# A nanobody against a DUF3291 protein from Nannocystis

The starting design was a nanobody that sat against its target, a DUF3291 domain-containing protein from Nannocystis, using CDR2 and CDR3. All structures and outcomes here were computed, so experiments might show something different.

Target: MPTRAIFSILSLLVACGSQDSDSTTTNAEEPSVAELAACDEHDLEVIPFMGPAFDDNGALLAPLPVPHIVATTAGWHTPENRDAVVSHNTPPMMDVFTHDGLLGASFAYSEACGSGRTVTLWRDEAARKKFVFGEVHSAAIRNGLKYTSGWETTHWTESTATEPPSWDAVKVRLATVRRE

Starting nanobody: QVQLQESGGGLVQPGGSLRLSCAASGLTLSDYGMGWFRQAPGKEREFVAMINDEIGLIDYADSVKGRFTISRDNGKNTVYLQMDSLKPEDTAVYYCAATSSSVSGGRKESVFKSWGQGTQVTVSS

Predicted complex (target, then binder):
């Protein structure tokens, strides 16, 4: 497991979780996912891609195989629930790098919106499903999803691009799926 | 047209078991979040369990954790609810439900757009 990735992820999440901030709306039963997604993530902090396809700076080592699978998730939380969300998300963020078939992963966080985002790249759908249905990810969902204000996700088969999507592209993709 | 049909309800003694089935048509299970709700006499319908393949979600109401198991068989396009260690307070009409898509979720009835007709489960001594 890459030590730098673990440290970087924990540093971002711990810094946000240690703040006694009163900057958000009320708890999860008030805003819709569409309302949560409308928040301007002007302060989005990105952890560059890590994983077998990437170097230590997040640059791609060689063109990605085609086809490959892209998956992306966004989740929102209130300041009250920040520590619980961080606690439950940390194990699967560490575990994903142990999975055969992962090509890379990137994470992002906005303190202003209380949002966390993932992009994961997989050799195939079977590899993605093994992670998603694995015990570490499943336990995080069972025990932690209730602390989120809402979430949205999608995945697709990338048949032509040999580079990872930009964060702008994944946000557009999620917004498109939401409007469906 | 999406259709959901529950089966497997019935009368059972406390401590017994039942397995509910929900056969789906007009949708492919892996594209949707699937759930079970129940409504006891004189009460509002409440969340029981949910499964959503997009995020690997398996979720349960606290009152049924450790006793109920949701599962599915994509080849049969069917969702199951295995109910063990049944109690009189589990007596209710059980409904299968599907979300409008797998892309977002929650436990609220409002995120479920398609509903079955329900199957009665009665737990009595």
């Amino acid at each position: 497991m890459p030590t730098r990735a673990i440290f970087s992820i924990l540093s971002l999440l711990v810094a946000c979780g240690s703040q006694d901030s009163d900057s958000t709306t009320t708890n999860a039963e008030e805003p819709s996912v569409a309302e949560l997604a409308a928040c301007d993530e002007h302060d989005l902090e990105v952890i560059p891609f890590m994983g077998p396809a990437f170097d230590d700076n997040g640059a791609l080592l060689a063109p990605l195989p085609v086809p490959h699978i892209v998956a992306t998730t966004a989740g929102w939380h209130t300041p009250e629930n920040r520590d619980a969300v961080v606690s439950h998300n940390t194990p699967p963020m560490m575990d994903v790098f142990t999975h055969d078939g992962l090509l890379g992963a990137s994470f992002a966080y906005s303190e202003a919106c209380g949002s966390g985002r993932t992009v994961t790249l997989w050799r195939d759908e079977a590899a993605r499903k093994k992670f998603v249905f694995g015990e570490v990810h499943s336990a995080a969902i069972r025990n932690g999803l209730k602390y989120t204000s809402g979430w949205e996700t999608t995945h697709w088969t990338e048949s032509t691009a040999t580079e990872p999507p930009s964060w702008d592209a994944v946000k557009v993709r999620l917004a498109t799926v939401r409007r469906e | 047209q999406v259709q959901l049909q529950e089966s497997g309800g019935g009368l059972v003694q406390p401590g017994g078991s039942l397995r509910l089935s929900c056969a789906a048509s007009g949708l492919t299970l892996s594209d949707y979040g699937m759930g079970w709700f129940r409504q006891a006499p004189g009460k509002e319908r409440e969340f029981v369990a949910m499964i959503n393949d997009e995020i690997g979600l398996i979720d349960y109401a606290d009152s049924v954790k450790g006793r109920f198991t949701i599962s599915r068989d994509n080849g049969k396009n069917t969702v199951y609810l295995q109910m063990d260690s049944l109690k009189p307070e589990d007596t209710a009409v059980y409904y299968c439900a599907a979300t409008s898509s797998s892309v977002s979720g929650g436990r609220k009835e409002s995120v479920f757009k398609s509903w079955g007709q329900g199957t009665q489960v009665t737990v009595s001594s």

Numbering runs sequentially along each chain, without an antibody scheme. The site combined target helices with a strand running from G150 to H155. In the binder's CDR2, D53 rested on target F133, I55 on W151 and T153, and L57 on I141 and L145. Binder E54 lay along T153 to H155, hydrogen bonding to both the side chain and backbone of H155. From CDR3, V103 paired its backbone with target T153 and touched V177.

## Round 1: position 54

The variant with E to Q at position 54 was predicted to lose affinity, and the starting design remained the running best. No reliable pose emerged. Glutamine has nearly the shape of glutamate but no charge, suggesting that the hydrogen bonding at target H155 benefited from a carboxylate.

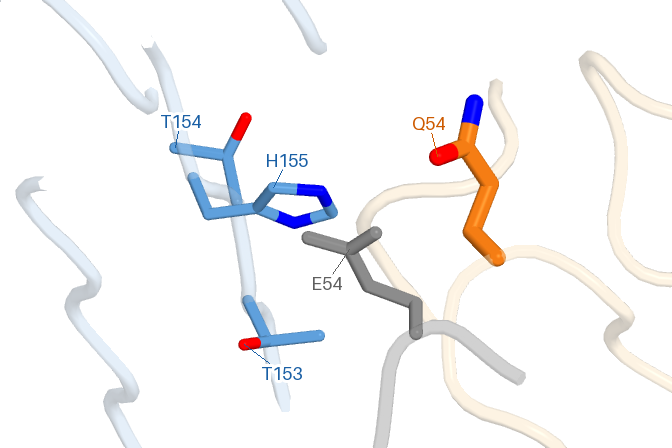
E to Q at position 54 beside target T153, T154 and H155, with the old side chain gray, the new one orange and target residues blue. In every panel, a dashed line is a polar contact in that particular model; the text counts only contacts that most of the models share.

## Round 2: positions 29, 57 and 103

Introduced together, L to I at position 29, L to F at 57 and V to F at 103 were a large setback for predicted binding. The complex had no dependable pose. Binder L29 had made no consistent contact, whereas L57 and V103 both lay against the target. Aromatic rings may have crowded those spots, though neither was tested alone.

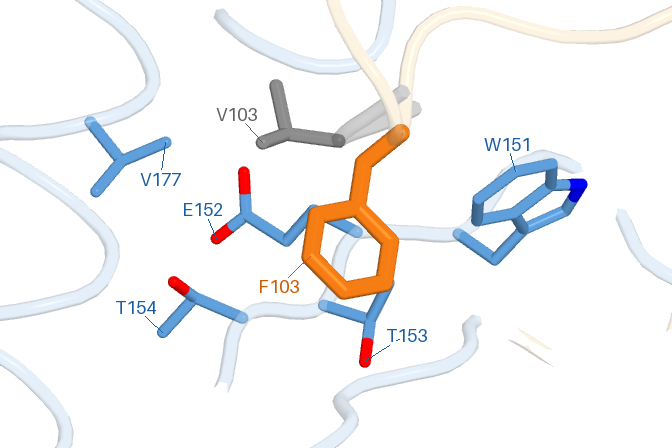
V to F at position 103, laid onto the earlier pose, near target W151 to T154 and V177.

## Round 3: positions 54 and 56

The predicted effect of E to V at position 54 with G to T at 56 was that binding weakened. The pose became uncertain. Valine cannot make glutamate's side-chain hydrogen bonds to target H155, and threonine added bulk where G56 had just grazed target V132 and F133. Either could have contributed.

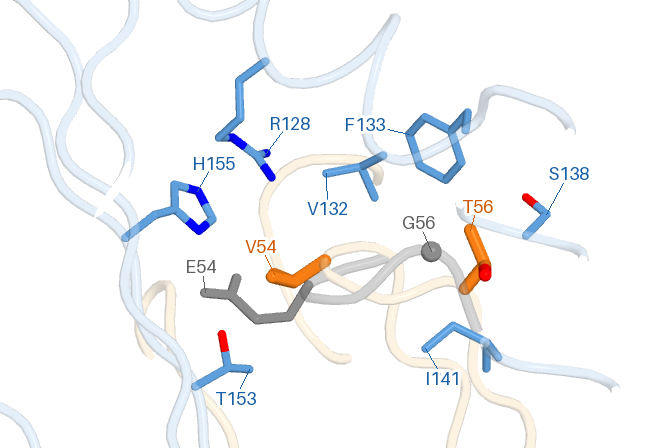
E to V at position 54 and G to T at 56, near target V132, F133, T153 and H155.

## Round 4: position 105

Once G to L at position 105 was introduced, the modelled interaction weakened. Glycine had only brushed target W151. Leucine might in principle pack against that ring, but the variant had no convincing pose, and the contacts did not reveal why.

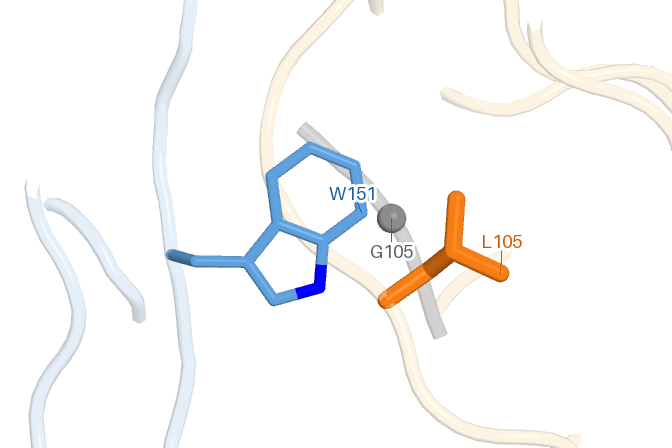
G to L at position 105 beside target W151.

## Round 5: positions 53 and 55

Adding D to K at position 53 and I to N at 55 was expected to make binding much weaker. No trustworthy placement was found. Lysine reversed the charge beside target F133, while asparagine put a polar amide where isoleucine had covered target W151 and T153. Both were plausible liabilities.

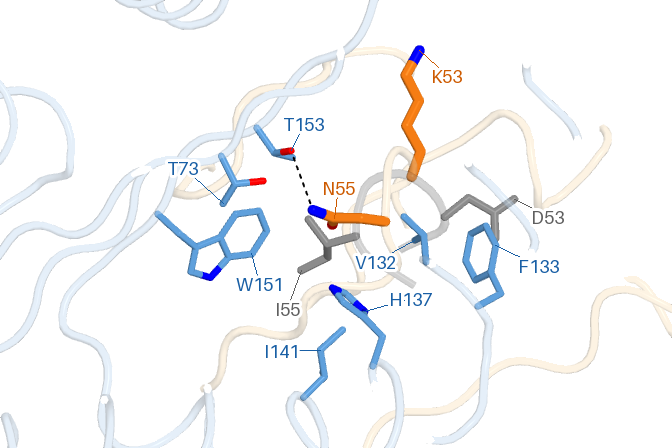
D to K at position 53 and I to N at 55, near target F133, W151 and T153.

## Round 6: position 105

The variant with G to R at position 105 was predicted to gain affinity and became the running best. The binder shifted on the target, yet arginine, like glycine, only skimmed target W151, so its contacts did not explain the gain. Given the leucine result, bulk alone seemed an unlikely cause.

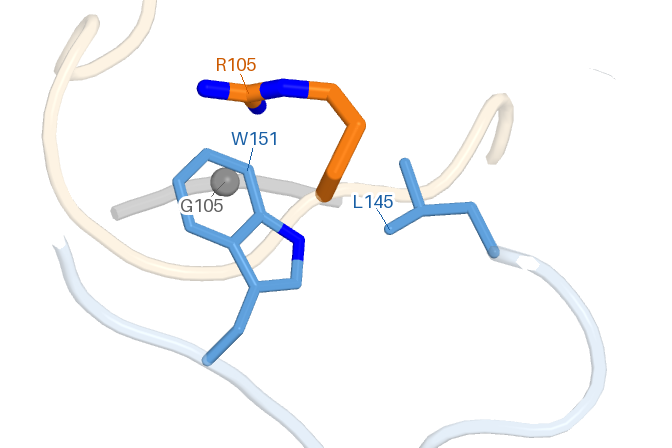
G to R at position 105 near target L145 and W151.

## Round 7: positions 33, 55 and 103

Introduced together, G to A at position 33, I to V at 55 and V to I at 103 improved predicted binding, and all three were carried forward. The smaller V55 kept target W151, added I141 and made a backbone hydrogen bond to H137. The larger I103 kept target V33 and V177 and exchanged E152 for R178. Binder position 33 still had no consistent contact, while binder K108 gained a salt bridge to target E30. Resizing the two aliphatic side chains may have improved the fit, but no mutation could be credited individually.

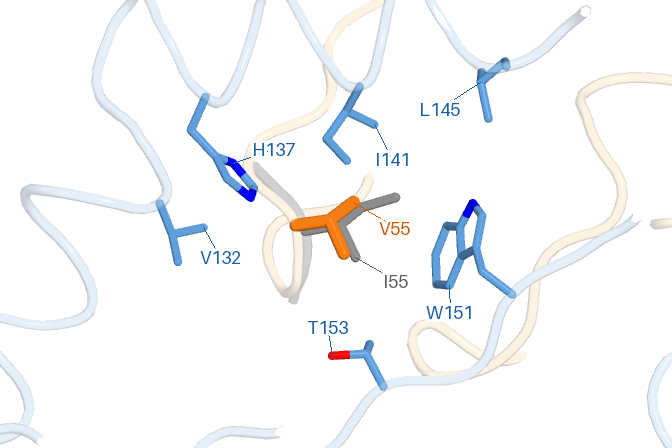
I to V at position 55 among target H137, I141 and W151.

## Round 8: positions 54, 56 and 59

The effect of E to L at position 54, G to P at 56 and D to P at 59 was much weaker predicted binding. No credible pose remained. Leucine removed the group that hydrogen bonded to target H155. The two prolines, which restrict the backbone and lack an amide hydrogen, replaced a glycine whose backbone bonded to target S138 and an aspartate resting on target R142.

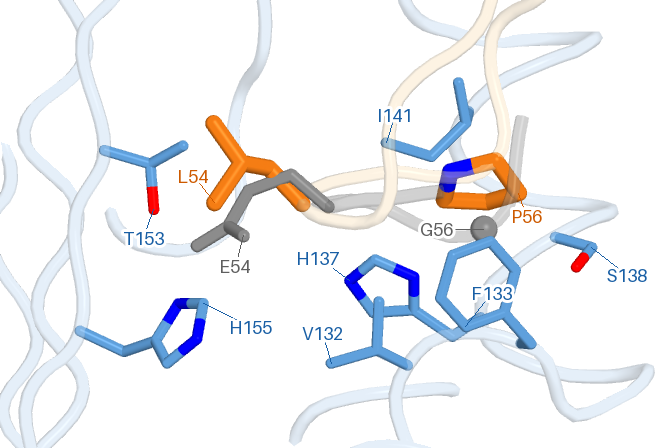
E to L at position 54 and G to P at 56, near target S138, T153 and H155.

## Round 9: positions 55, 103 and 105

Once V to I at position 55, I to T at 103 and R to G at 105 were introduced, the computed interaction weakened sharply. The pose moved. I55 kept target I141 and W151 but lost the bond to H137, and T103 gave up target V33 and R178. In the running best, R105 had come to lie along target E30 to V33, forming a salt bridge with E30. Glycine lost all this and bonded to the W151 backbone instead.

Backbone pairing with target T153 also passed from binder S102 to T103, as though CDR3 had slipped along the strand. New contacts from binder S100 and S101 to target R179 apparently did not compensate.

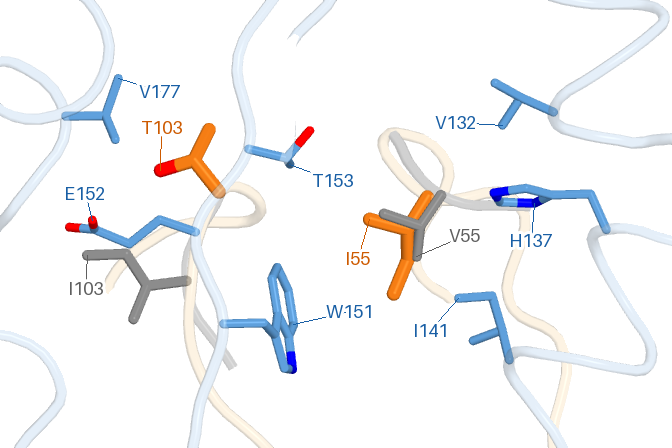
V to I at position 55 and I to T at 103, near target I141, W151, T153 and V177.

## Round 10: positions 52 and 57

Adding N to L at position 52 and L to V at 57 was expected to make binding far weaker. The pose was unresolved. N52 had hardly reached target W151, while L57 had leaned on target I141 and R142. Valine may have been too short for that helix, although the change at 52 could equally have been responsible.

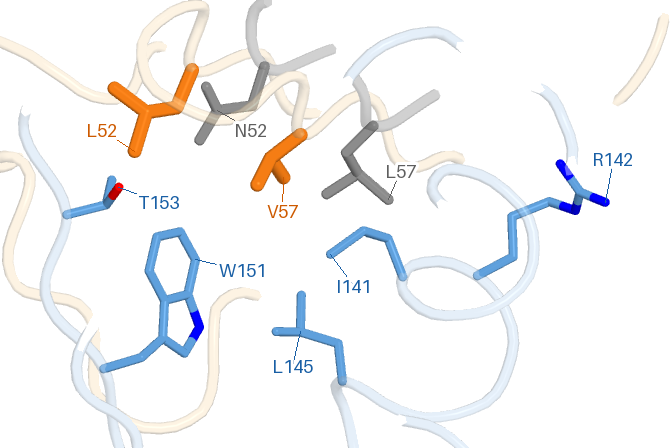
N to L at position 52 and L to V at 57, near target I141, R142 and W151.

## Round 11: position 54

The variant with E to S at position 54 was predicted to lose much of its affinity. It had no reliable pose. Glutamate had rested on target T153 and hydrogen bonded to H155, and serine is both shorter and uncharged. Together with the glutamine result, this suggested that polarity alone was insufficient.

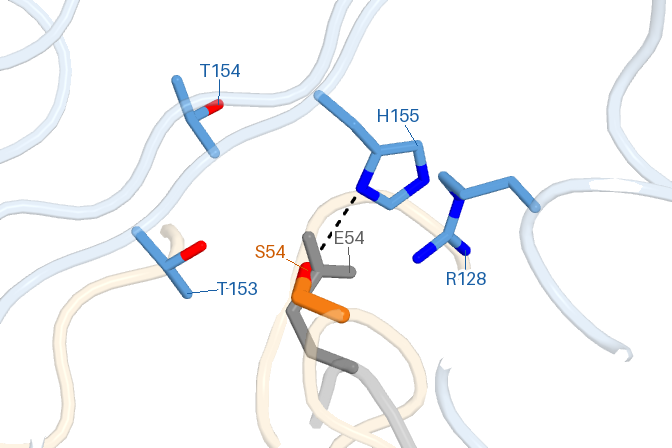
E to S at position 54 near target R128 and T153 to H155.

## Round 12: positions 55 and 58

Introduced together, V to T at position 55 and I to Y at 58 were a major setback for modelled binding. No clear pose survived. Threonine resembles valine in shape but would put a hydroxyl against target I141 and W151. Tyrosine replaced a residue at the very edge of target R142, and its share of the loss was unknown.

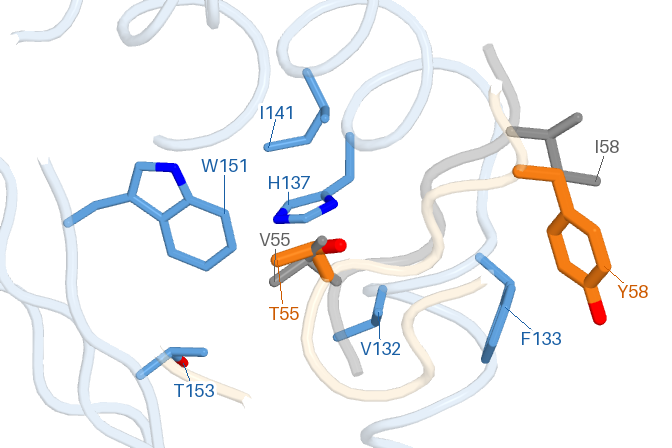
V to T at position 55 and I to Y at 58, with target H137, I141 and W151.

## Round 13: positions 101 and 102

The effect of S to A at position 101 with S to N at 102 was stronger predicted binding, and both joined the running best. A101 only grazed target W151 and T153, as serine had. N102 preserved the contact with target V177 and both kinds of hydrogen bond to the T153 backbone, from its main chain and side chain. These unchanged contacts left the gain unexplained.

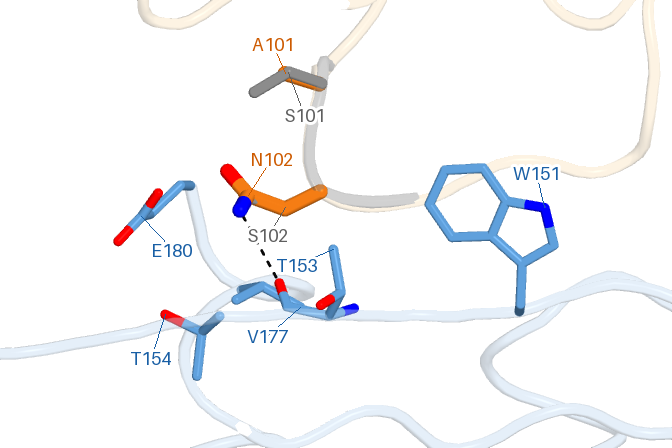
S to A at position 101 and S to N at 102, near target W151, T153 and V177.

## Round 14: position 111

Once V to G at position 111 was introduced, the predicted interaction strengthened, and the mutation was kept. Neither residue consistently touched the target. Some contacts even disappeared: binder V55 left target I141, and binder R105 lost target S32 and a hydrogen bond to the E30 backbone. Glycine may have let CDR3 settle more comfortably, but the contacts offered no explanation.

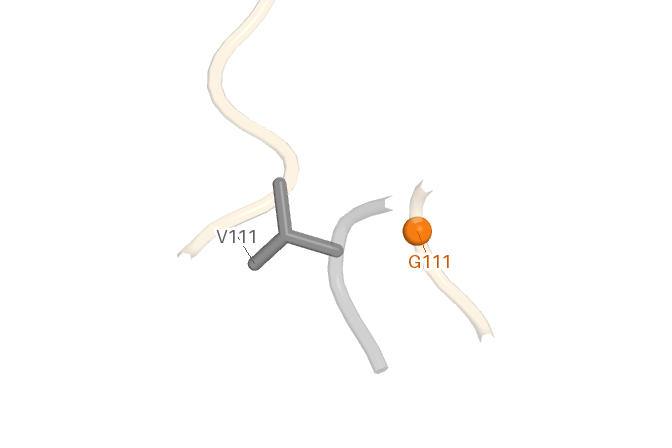
V to G at position 111, with no target residue close enough to draw.

## Round 15: position 55

Adding V to P at position 55 was expected to make binding much weaker. Proline kept target W151 and picked up I141, but the pose shifted. Binder D53 left target F133, L57 left L145, and E54 lost its hydrogen bond to H155 while moving against V132. The rigid ring probably reshaped CDR2 at its neighbours' expense.

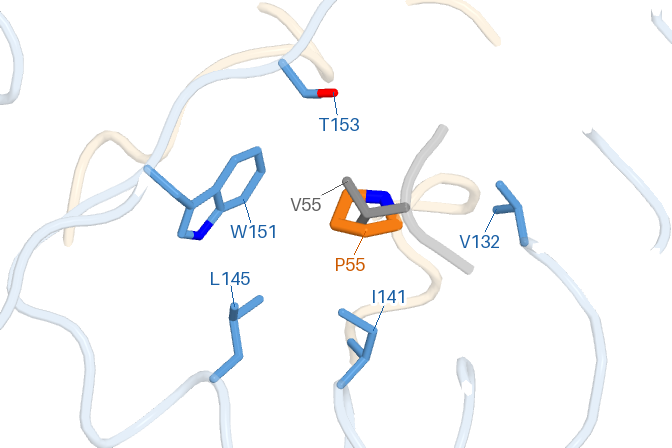
V to P at position 55 near target V132, I141, L145 and W151.

## Round 16: position 52

The variant with N to M at position 52 was predicted to suffer a large loss of affinity. Methionine packed against target W151, which asparagine had scarcely met, so the contacts did not account for the loss. Since the variant carrying leucine here had also fared badly, the small polar asparagine may have supported the loop's shape.

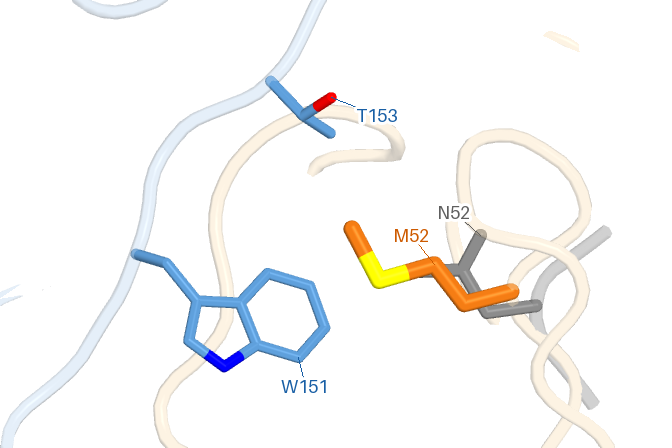
N to M at position 52 beside target W151 and T153.

## The best design and what the target wants

The best design came from round 14. It carried A33, V55, A101, N102, I103, R105 and G111, had a confidently modelled interface, and was predicted to bind far better than the start.

Final nanobody: QVQLQESGGGLVQPGGSLRLSCAASGLTLSDYAMGWFRQAPGKEREFVAMINDEVGLIDYADSVKGRFTISRDNGKNTVYLQMDSLKPEDTAVYYCAATSANISRGRKESGFKSWGQGTQVTVSS

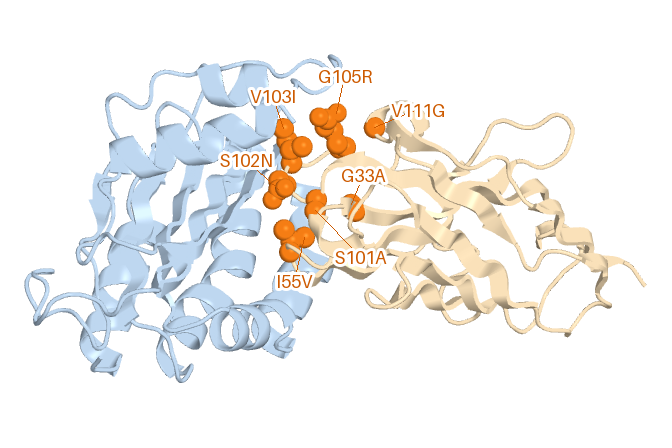
The final complex, with the target pale blue, the binder pale orange and side chains that differ from the start as orange spheres.

In CDR2, the predictions favored D53 against target F133 and, most clearly, a glutamate at 54 hydrogen bonding to H155. They favored aliphatic side chains of moderate size nearby, with V55 on target W151 and L57 on I141 and L145.

In CDR3, they favored backbone pairing with the target strand, N102 with T153 and S104 with W151, while I103 supplied packing against target V33 and R178. Arginine at 105 and glycine at 111 each helped on its own, for less certain reasons.

The predictions argued against replacing E54, or placing methionine at 52, proline at 55 or leucine at 105. Polar residues at 55, aromatics at 57 or 103, and prolines at 56 or 59 were also suspect, though tested only in combinations. Preserving the arrangement of the two loops appeared to matter more than adding contacts.